# An antibody against the helices and histidine loop of an ABM domain protein

A histidine sat in a loop on the target, an ABM domain-containing protein from Paenibacillus, where both chains of an antibody Fv met it. Beside it ran helices bearing aromatic and acidic side chains. Every structure and binding outcome described here came from computational prediction rather than measurement.

Target sequence: MYICFVEYKIEDRYLNAYRDFMKEAKGQYSNMNIYEGTDQHGLFVELWQSESGEGAQQIKEERCSEHSSFAAVGEWISGGASKLHAWVFKPF

Starting design: VH: EVKLEESGGGLVQPGGSMKLSCVASGINFNLFKMSWVRQSPEKGLEWVAEIGNAYLPTATHYAASVKGRFTISRDDSKSSVYLQMNNLRPEDTGIYYCTTFEPLMSAFSYWGQGTSLTVSS VL: DIVLTQSPASLAVSLGQRATISCRASESVLSKDINYLNWFQQRPGQPPKLLIYAASRLASGVPARFSGSGSGTDFSLNIHPMEEDDTAMYFCQQNNKYPFTFGGGTKLEIK

Modelled complex:
Amino acid sequence: MYICFVEYKIEDRYLNAYRDFMKEAKGQYSNMNIYEGTDQHGLFVELWQSESGEGAQQIKEERCSEHSSFAAVGEWISGGASKLHAWVFKPF
Amino acid sequence: EVKLEESGGGLVQPGGSMKLSCVASGINFNLFKMSWVRQSPEKGLEWVAEIGNAYLPTATHYAASVKGRFTISRDDSKSSVYLQMNNLRPEDTGIYYCTTFEPLMSAFSYWGQGTSLTVSS
Amino acid sequence: DIVLTQSPASLAVSLGQRATISCRASESVLSKDINYLNWFQQRPGQPPKLLIYAASRLASGVPARFSGSGSGTDFSLNIHPMEEDDTAMYFCQQNNKYPFTFGGGTKLEIK
């Protein structure tokens, strides 16, 4: 199972909007899970799963597109949308 | 099954007003940004307006030909998007489609059947 | 505005043969490694249907005989083998910049 890993820090004033959005996004996409950082306040990680490297790369491209509905998260990121980081990982 | 159903089209005189509605079903509407695209023999397919999903604060975009005359809006409790059209002109004549992107995808993946608008004396 | 120019305006293709439709953009539709160029099919009396997005990605439920290629400003839609159901109008569309724009269309029919 390949993964697309996405991380960012959400500004406190937007945490409620972010949680509402991601609650619905989890319902739409069964291959995505969200994790909240325990060592750093407001840090979040999305883990997207794909059976192929090509699929995981496609998720990364679409997730990070400024034209997707997920671009809404960029409006809430501490330091701006450029602080969103994403990588694809292969099985070890 | 995703359905987008437009309504509210018809015949109107130049300078008049009309409001189009589109009701969505089979999607998590709050996550979807919504658009109107129109089609006429003279101009072909023409993107008209877009409204952001329920979580984007008032993100609206308009074609230059309609800016100031048309207003896109949404009512998330009704899974509906609207197009208020004022000061209508003959060049606004066409079939108006409600359409949307999948939240992750960057392409118009769902379309309604369209509603016809004729602006004529 | 990004102008999309399709060619040819009309095309007749024999069953089983290859149809190729071109789309040229007045400025690049490539942004951050994504080509924001899509292809739609429209049959008479029906709304447009998405065939290809991001230049070359096949939309769900679309047969593999449809394919897209190109980058930046020059794009092609290929249909091989041509089938009777493929008689329709075909449009390219860009969503790299507002306003989003469509090509003028190509009428495809069986020779």
């Amino acid at each position: 199972m390949y993964i697309c890993f996405v991380e960012y820090k959400i500004e406190d004033r937007y945490l409620n909007a972010y949680r509402d959005f991601m609650k619905e996004a989890k319902g739409q996409y069964s291959n995505m899970n969200i994790y909240e950082g325990t060592d750093q306040h407001g840090l979040f990680v999305e883990l997207w799963q794909s059976e192929s490297g090509e699929g995981a790369q496609q998720i990364k491209e679409e997730r990070c597109s400024e034209h997707s509905s997920f671009a809404a998260v960029g409006e809430w990121i501490s330091g701006g949308a450029s602080k969103l980081h994403a990588w694809v990982f292969k099985p070890f | 099954e995703v359905k987008l159903e437009e309504s509210g089209g018809g015949l109107v005189q130049p300078g008049g007003s009309m409001k189009l509605s589109c009701v969505a079903s089979g999607i998590n509407f709050n996550l979807f940004k919504m658009s109107w695209v129109r089609q006429s023999p003279e101009k072909g397919l023409e993107w008209v307006a877009e409204i952001g999903n329920a979580y984007l604060p008032t993100a609206t975009h308009y074609a230059a030909s309609v800016k100031g005359r048309f207003t896109i809006s949404r009512d998330d409790s009704k899974s509906s998007v609207y197009l208020q059209m004022n000061n209508l002109r003959p060049e606004d004549t066409g079939i108006y489609y409600c359409t949307t992107f999948e939240p992750l995808m960057s392409a118009f993946s769902y379309w309604g059947q369209g509603t016809s608008l004729t602006v004529s004396s | 505005d990004i102008v999309l120019t399709q060619s040819p305006a009309s095309l007749a293709v024999s069953l089983g043969q290859r149809a190729t439709i071109s789309c040229r953009a007045s400025e690049s539709v490539l942004s951050k490694d994504i080509n924001y160029l899509n292809w739609f099919q429209q049959r008479p009396g029906q709304p447009p249907k998405l065939l290809i997005y991001a230049a070359s990605r096949l939309a769900s439920g679309v047969p593999a005989r449809f394919s897209g290629s190109g980058s930046g400003t020059d794009f092609s839609l290929n249909i091989h083998p041509m089938e009777e159901d493929d008689t329709a109008m075909y449009f390219c569309q860009q969503n790299n910049k507002y306003p989003f724009t469509f090509g003028g269309g190509t009428k495809l029919e069986i020779k």

Binder residues are marked HC (heavy chain) or LC (light chain), unmarked residues belong to the target, and numbering is sequential along each chain. Each trial altered the best design so far, called the parent sequence.

## The His67 loop and its neighbouring helices

The first trial made the substitution HC S106N in CDR-H3, where the serine only grazed Ser65 and His67. The variant was predicted to underperform the parent sequence. The asparagine settled against His67, but LC Asn95 lost its backbone hydrogen bond to that residue, suggesting that the extra bulk disturbed the fit.

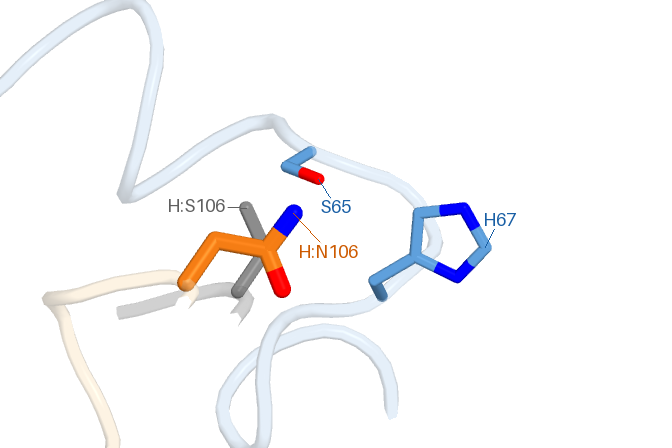
HC S106N beside Ser65 and His67, with the old side chain gray, the new one orange and target residues blue. Dashes in these pictures mark polar contacts in a single prediction; the discussion ignores those that don't recur across predictions.

Next came LC I34L with LC Y36F, both in CDR-L1. The isoleucine had rested on Glu61, while the tyrosine hydrogen-bonded to Ser65 and leaned on His67. Put simply, the pair left the binder predicted to stick just as before, and it was not kept. The leucine hardly reached Glu61, and the phenylalanine lay against Ser65 and His67, so the hydroxyl seemed dispensable.

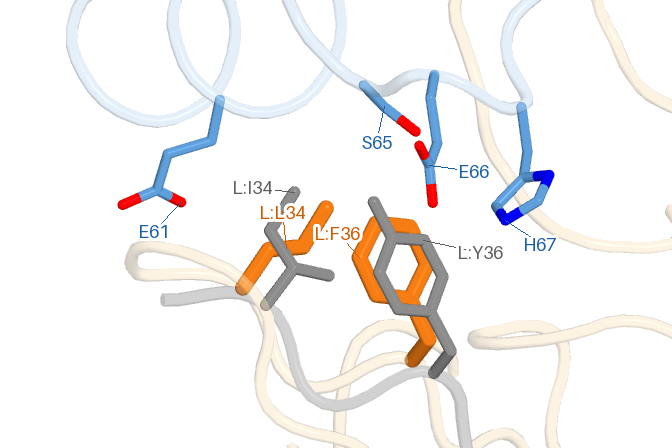
LC Y36F and LC I34L with Glu61, Ser65, Glu66 and His67.

HC L31F was paired with LC Y53W. The CDR-H1 leucine had nestled among Phe21, Glu24, Ala25 and Gln28, its backbone bonded to Ser69, and the framework tyrosine had hydrogen-bonded to Gln58 and Glu62. The predicted effect was much weaker binding. No reliable bound arrangement emerged, and either larger side chain could have caused crowding.

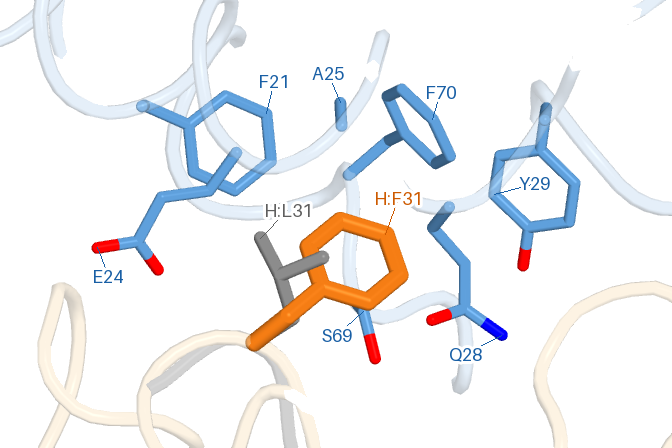
HC L31F among Phe21, Glu24, Ala25 and Gln28.

LC R57K replaced a CDR-L2 arginine that touched Gln58 and formed salt bridges with Glu61 and Glu62. In the prediction it roughly matched the parent sequence, which stayed in place. Lysine kept only the bridge to Glu61, so a positive charge may have been enough here.

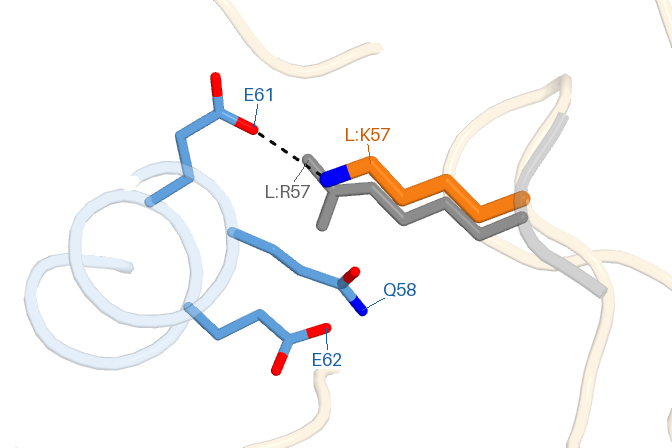
LC R57K near Gln58, Glu61 and Glu62.

HC S106D put an acid in place of the serine skimming Ser65 and His67. This binder was expected to stick less tightly. The aspartate touched His67 and hydrogen-bonded to Ser65 and the Ser68 backbone, but LC Asn96 lost its bond to His67 and HC Leu31 left Ala25. As with asparagine, local gains apparently came at a cost elsewhere.

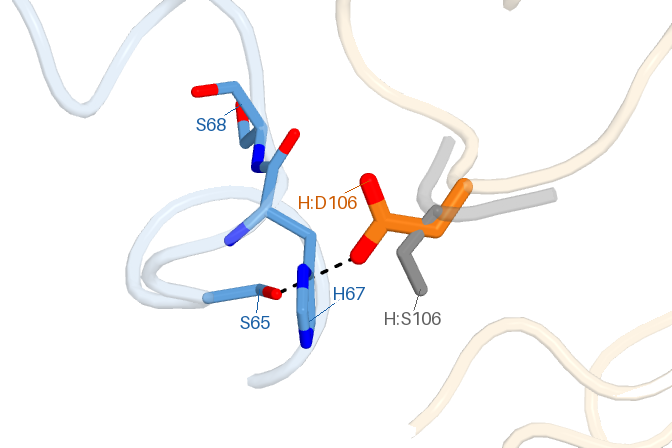
HC S106D with Ser65, His67 and Ser68.

HC L31Y changed only the leucine lying among Phe21, Glu24, Ala25 and Gln28. Computed binding became far weaker, and the complex could not be placed with confidence. Together with the phenylalanine trial, this suggested a hollow that suited a branched aliphatic side chain better than a ring.

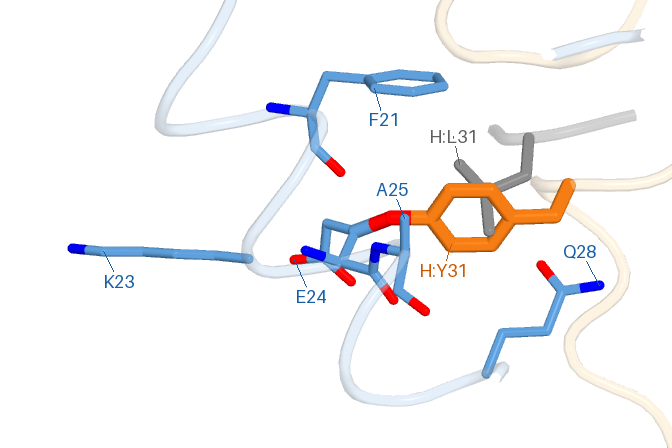
HC L31Y with Phe21, Lys23, Glu24, Ala25 and Gln28.

## Around Glu61 and Glu62

LC I34R swapped the isoleucine resting on Glu61 for arginine. It was predicted to outperform the parent sequence and was carried forward. The arginine formed a salt bridge with Glu62, and its charge probably suited this acidic patch better than a hydrocarbon did. The HC Ser106 backbone also bonded to Glu62 and LC Tyr98 met His67, although LC Tyr53 and HC Asn28 lost hydrogen bonds.

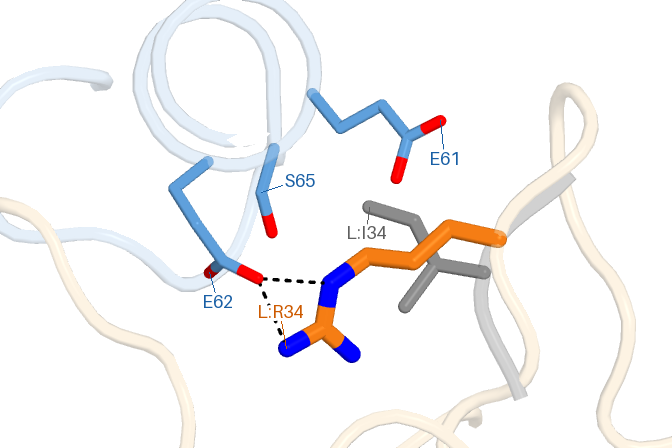
LC I34R beside Glu61, Glu62 and Ser65.

LC R34L then replaced that salt-bridging arginine, alongside LC N95S at a CDR-L3 residue whose backbone bonded to His67. The modelled binder held on much less tightly. Serine preserved the backbone bond, while leucine merely lay against Glu61. Losing the bridge to Glu62 was a plausible cause, though the serine may have contributed.

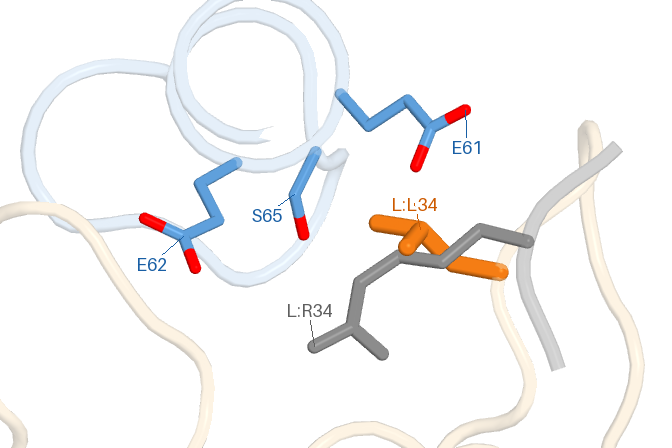
LC R34L beside Glu61, Glu62 and Ser65.

HC P103H came with LC Y53L. The proline had sat against Tyr29 and Phe70 and shared a backbone hydrogen bond with Ser69, while the tyrosine now only brushed Glu62. The expected effect was far weaker binding. The histidine retained just Tyr29, the leucine found no lasting partner, and HC Leu104 lost its bond to Tyr29 and its contact with Arg63. Proline's rigidity may have shaped CDR-H3, but neither substitution was tested alone.

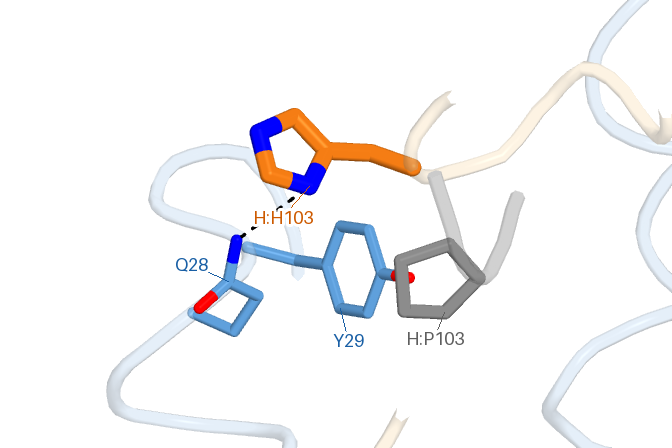
HC P103H near Gln28 and Tyr29, with the old binder laid onto the new pose.

## The aromatic surfaces at Phe21 and Tyr29

HC Y55V was combined with LC R57N. The CDR-H2 tyrosine had spanned Asp20, Phe21, Glu24 and Trp76, hydrogen-bonding to Glu24 and the Asp20 backbone, and the arginine had touched Gln58 and bridged Glu61 and Glu62. The pair fell far below the parent sequence in the prediction, with no trustworthy bound structure. Removing the broad ring, the charge or both could have been responsible.

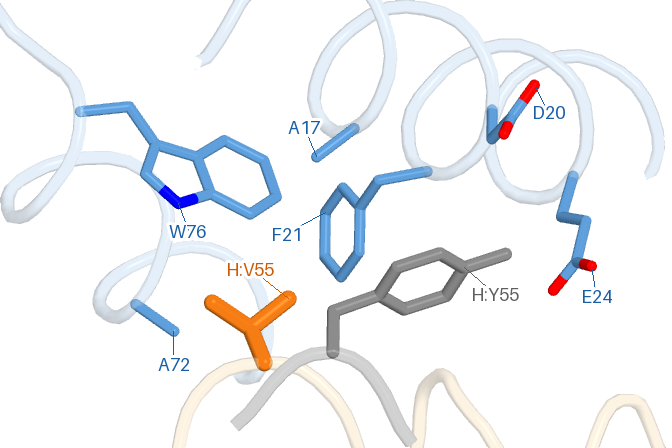
HC Y55V with Asp20, Phe21, Glu24 and Trp76.

HC L104F and HC S106K followed. The leucine had reached among Tyr29, Trp48, Glu62, Arg63 and Phe70, its backbone bonded to Tyr29, and the serine had bonded to Glu62 and Ser65. This binder was predicted to stick much less tightly. Its position on the target was uncertain, perhaps because the ring overfilled the pocket or the lysine crowded the adjoining loop.

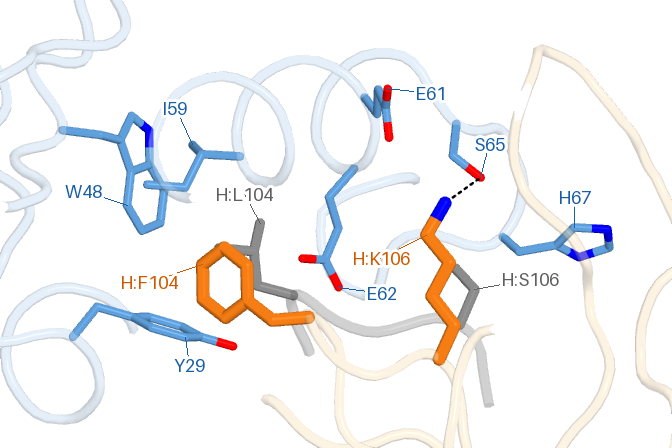
HC L104F and HC S106K with Tyr29, Trp48, Glu62, Ser65 and His67.

HC N53H replaced a CDR-H2 asparagine that hydrogen-bonded to the Ser69 backbone. Predicted binding grew stronger, and the substitution joined the parent sequence. Histidine kept that bond and also pressed against Phe21 and Ser69, while HC Asn28 engaged Glu24. A polar ring seemingly added packing without giving up the asparagine's role.

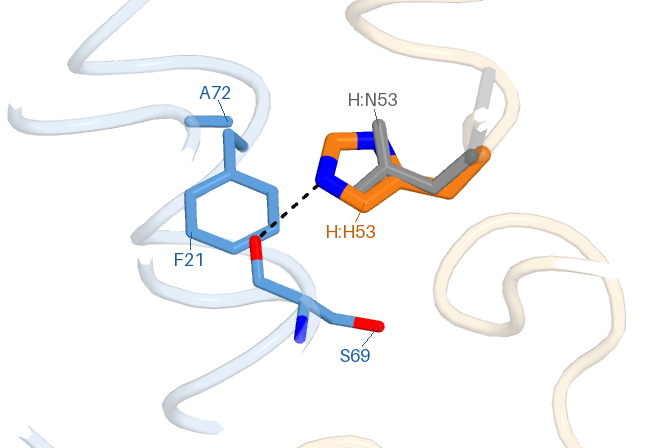
HC N53H with Phe21, Ser69 and Ala72.

## Where the chains meet near Ser65

HC S106R changed the serine that bonded to Ser65 and, through its backbone, to Glu62. It was computed to underperform the parent sequence by a wide margin, and no dependable complex appeared. Despite the nearby acids, arginine was probably too large, in keeping with every other enlargement tried here.

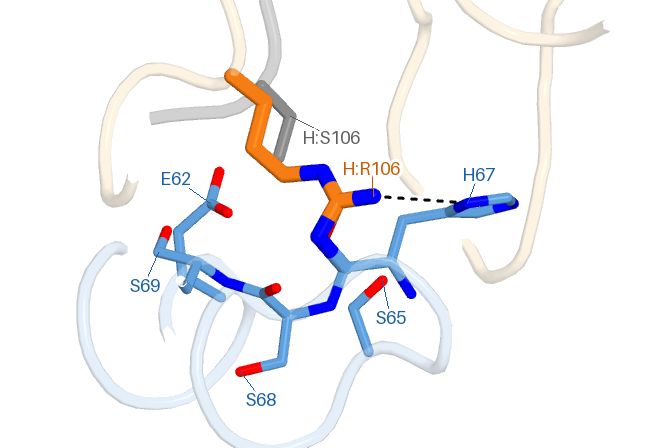
HC S106R among Glu62, Ser65, His67, Ser68 and Ser69.

LC Y36G removed the tyrosine side chain that bonded to Ser65 and lay against it and His67. The modelled binder stuck about as well as before, and the parent sequence was retained. Glycine made no consistent contact, while LC Arg34 gained packing against Glu61. The ring evidently contributed little that its neighbours could not replace.

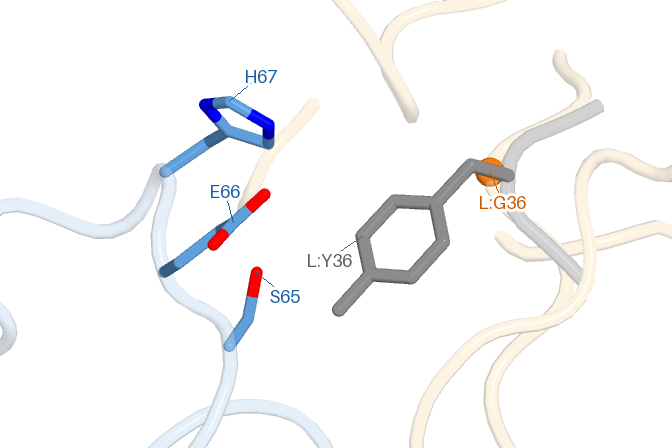
LC Y36G beside Ser65, Glu66 and His67.

HC L104H was tried with HC S106Y. The leucine's pocket between Tyr29, Trp48 and Phe70 now also included Ile59, and the serine still bonded to Glu62 and Ser65. The predicted result was much weaker binding, without a credible bound arrangement. A polar ring in a largely hydrophobic pocket and a bulky replacement for serine were both possible causes.

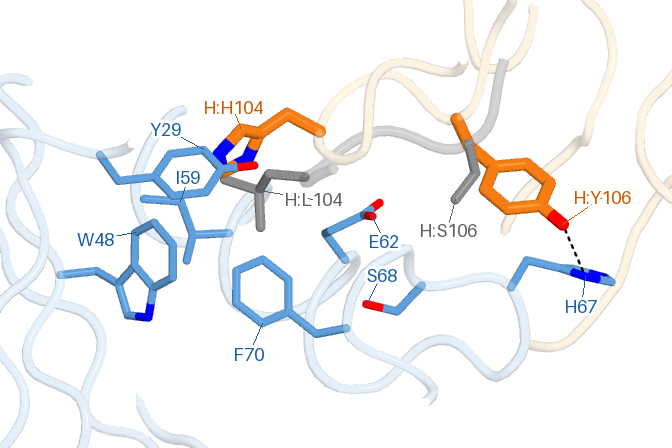
HC L104H and HC S106Y with Tyr29, Trp48, Ile59, Glu62, His67 and Phe70.

HC M105G and LC Y53N shortened side chains that scarcely reached Glu62, with the methionine also brushing Ser68. Together they were predicted to outperform the parent sequence, and both were kept. The new residues remained marginal contacts, LC Arg34 settled against Glu61, and HC Ser106 lost its bonds to Glu62 and Ser65. These shifts did not explain the gain, and neither substitution could be credited alone.

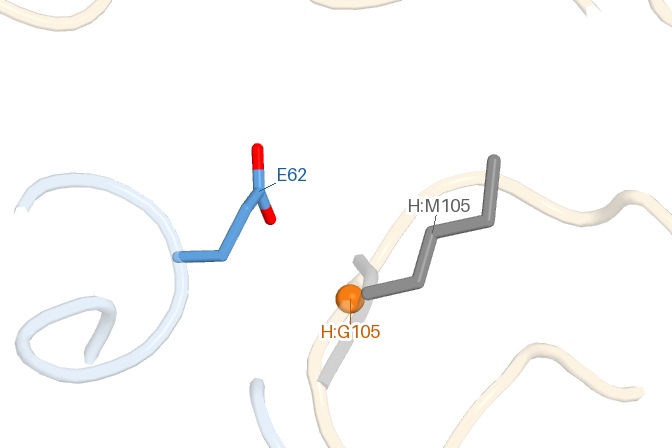
HC M105G near Glu62.

LC K32E reversed the charge of a CDR-L1 lysine that grazed Cys64. Put simply, the binder was predicted to stick less tightly. The glutamate found no stable partner and LC Arg34 lost its packing against Glu61, although HC Ser106 gained a bond to Glu62. Repulsion from the acidic surface was a possible reason.

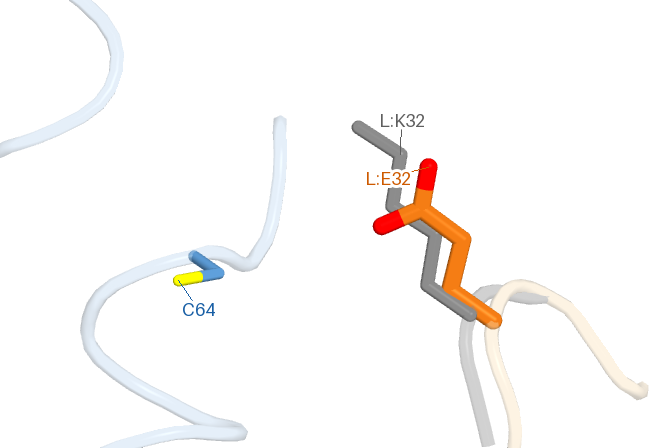
LC K32E near Cys64.

## The whole interface

The best design carried HC N53H, HC M105G, LC I34R and LC Y53N. It was predicted to bind far better than the starting design, with a confidently modelled interface.

Final design: VH: EVKLEESGGGLVQPGGSMKLSCVASGINFNLFKMSWVRQSPEKGLEWVAEIGHAYLPTATHYAASVKGRFTISRDDSKSSVYLQMNNLRPEDTGIYYCTTFEPLGSAFSYWGQGTSLTVSS VL: DIVLTQSPASLAVSLGQRATISCRASESVLSKDRNYLNWFQQRPGQPPKLLINAASRLASGVPARFSGSGSGTDFSLNIHPMEEDDTAMYFCQQNNKYPFTFGGGTKLEIK

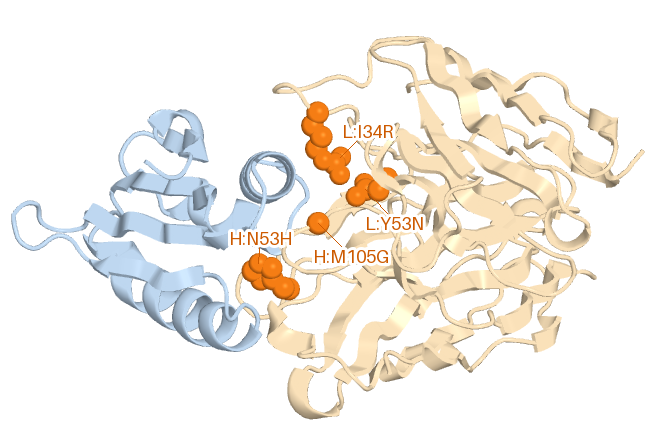
The final complex, with the target pale blue, the binder pale orange and side chains that differ from the start as orange spheres.

The predictions favored leucine at HC 31, against the Phe21 helix, and a small serine at HC 106. They also supported leucine at HC 104 in the Tyr29 pocket, proline at HC 103 and tyrosine at HC 55, although that evidence came from paired substitutions. Histidine suited HC 53, and positive side chains at LC 34 and LC 57 complemented Glu61 and Glu62. Glycine at HC 105 and asparagine at LC 53 were favored as a pair. His67 was held by HC Lys33 and the CDR-L3 backbone, while nearby LC 36 tolerated losing its side chain.

The predictions argued against aromatic rings at HC 31, anything larger than serine at HC 106, an acid at LC 32 and, less certainly, rings at HC 104 or the removal of positive charge facing the glutamates.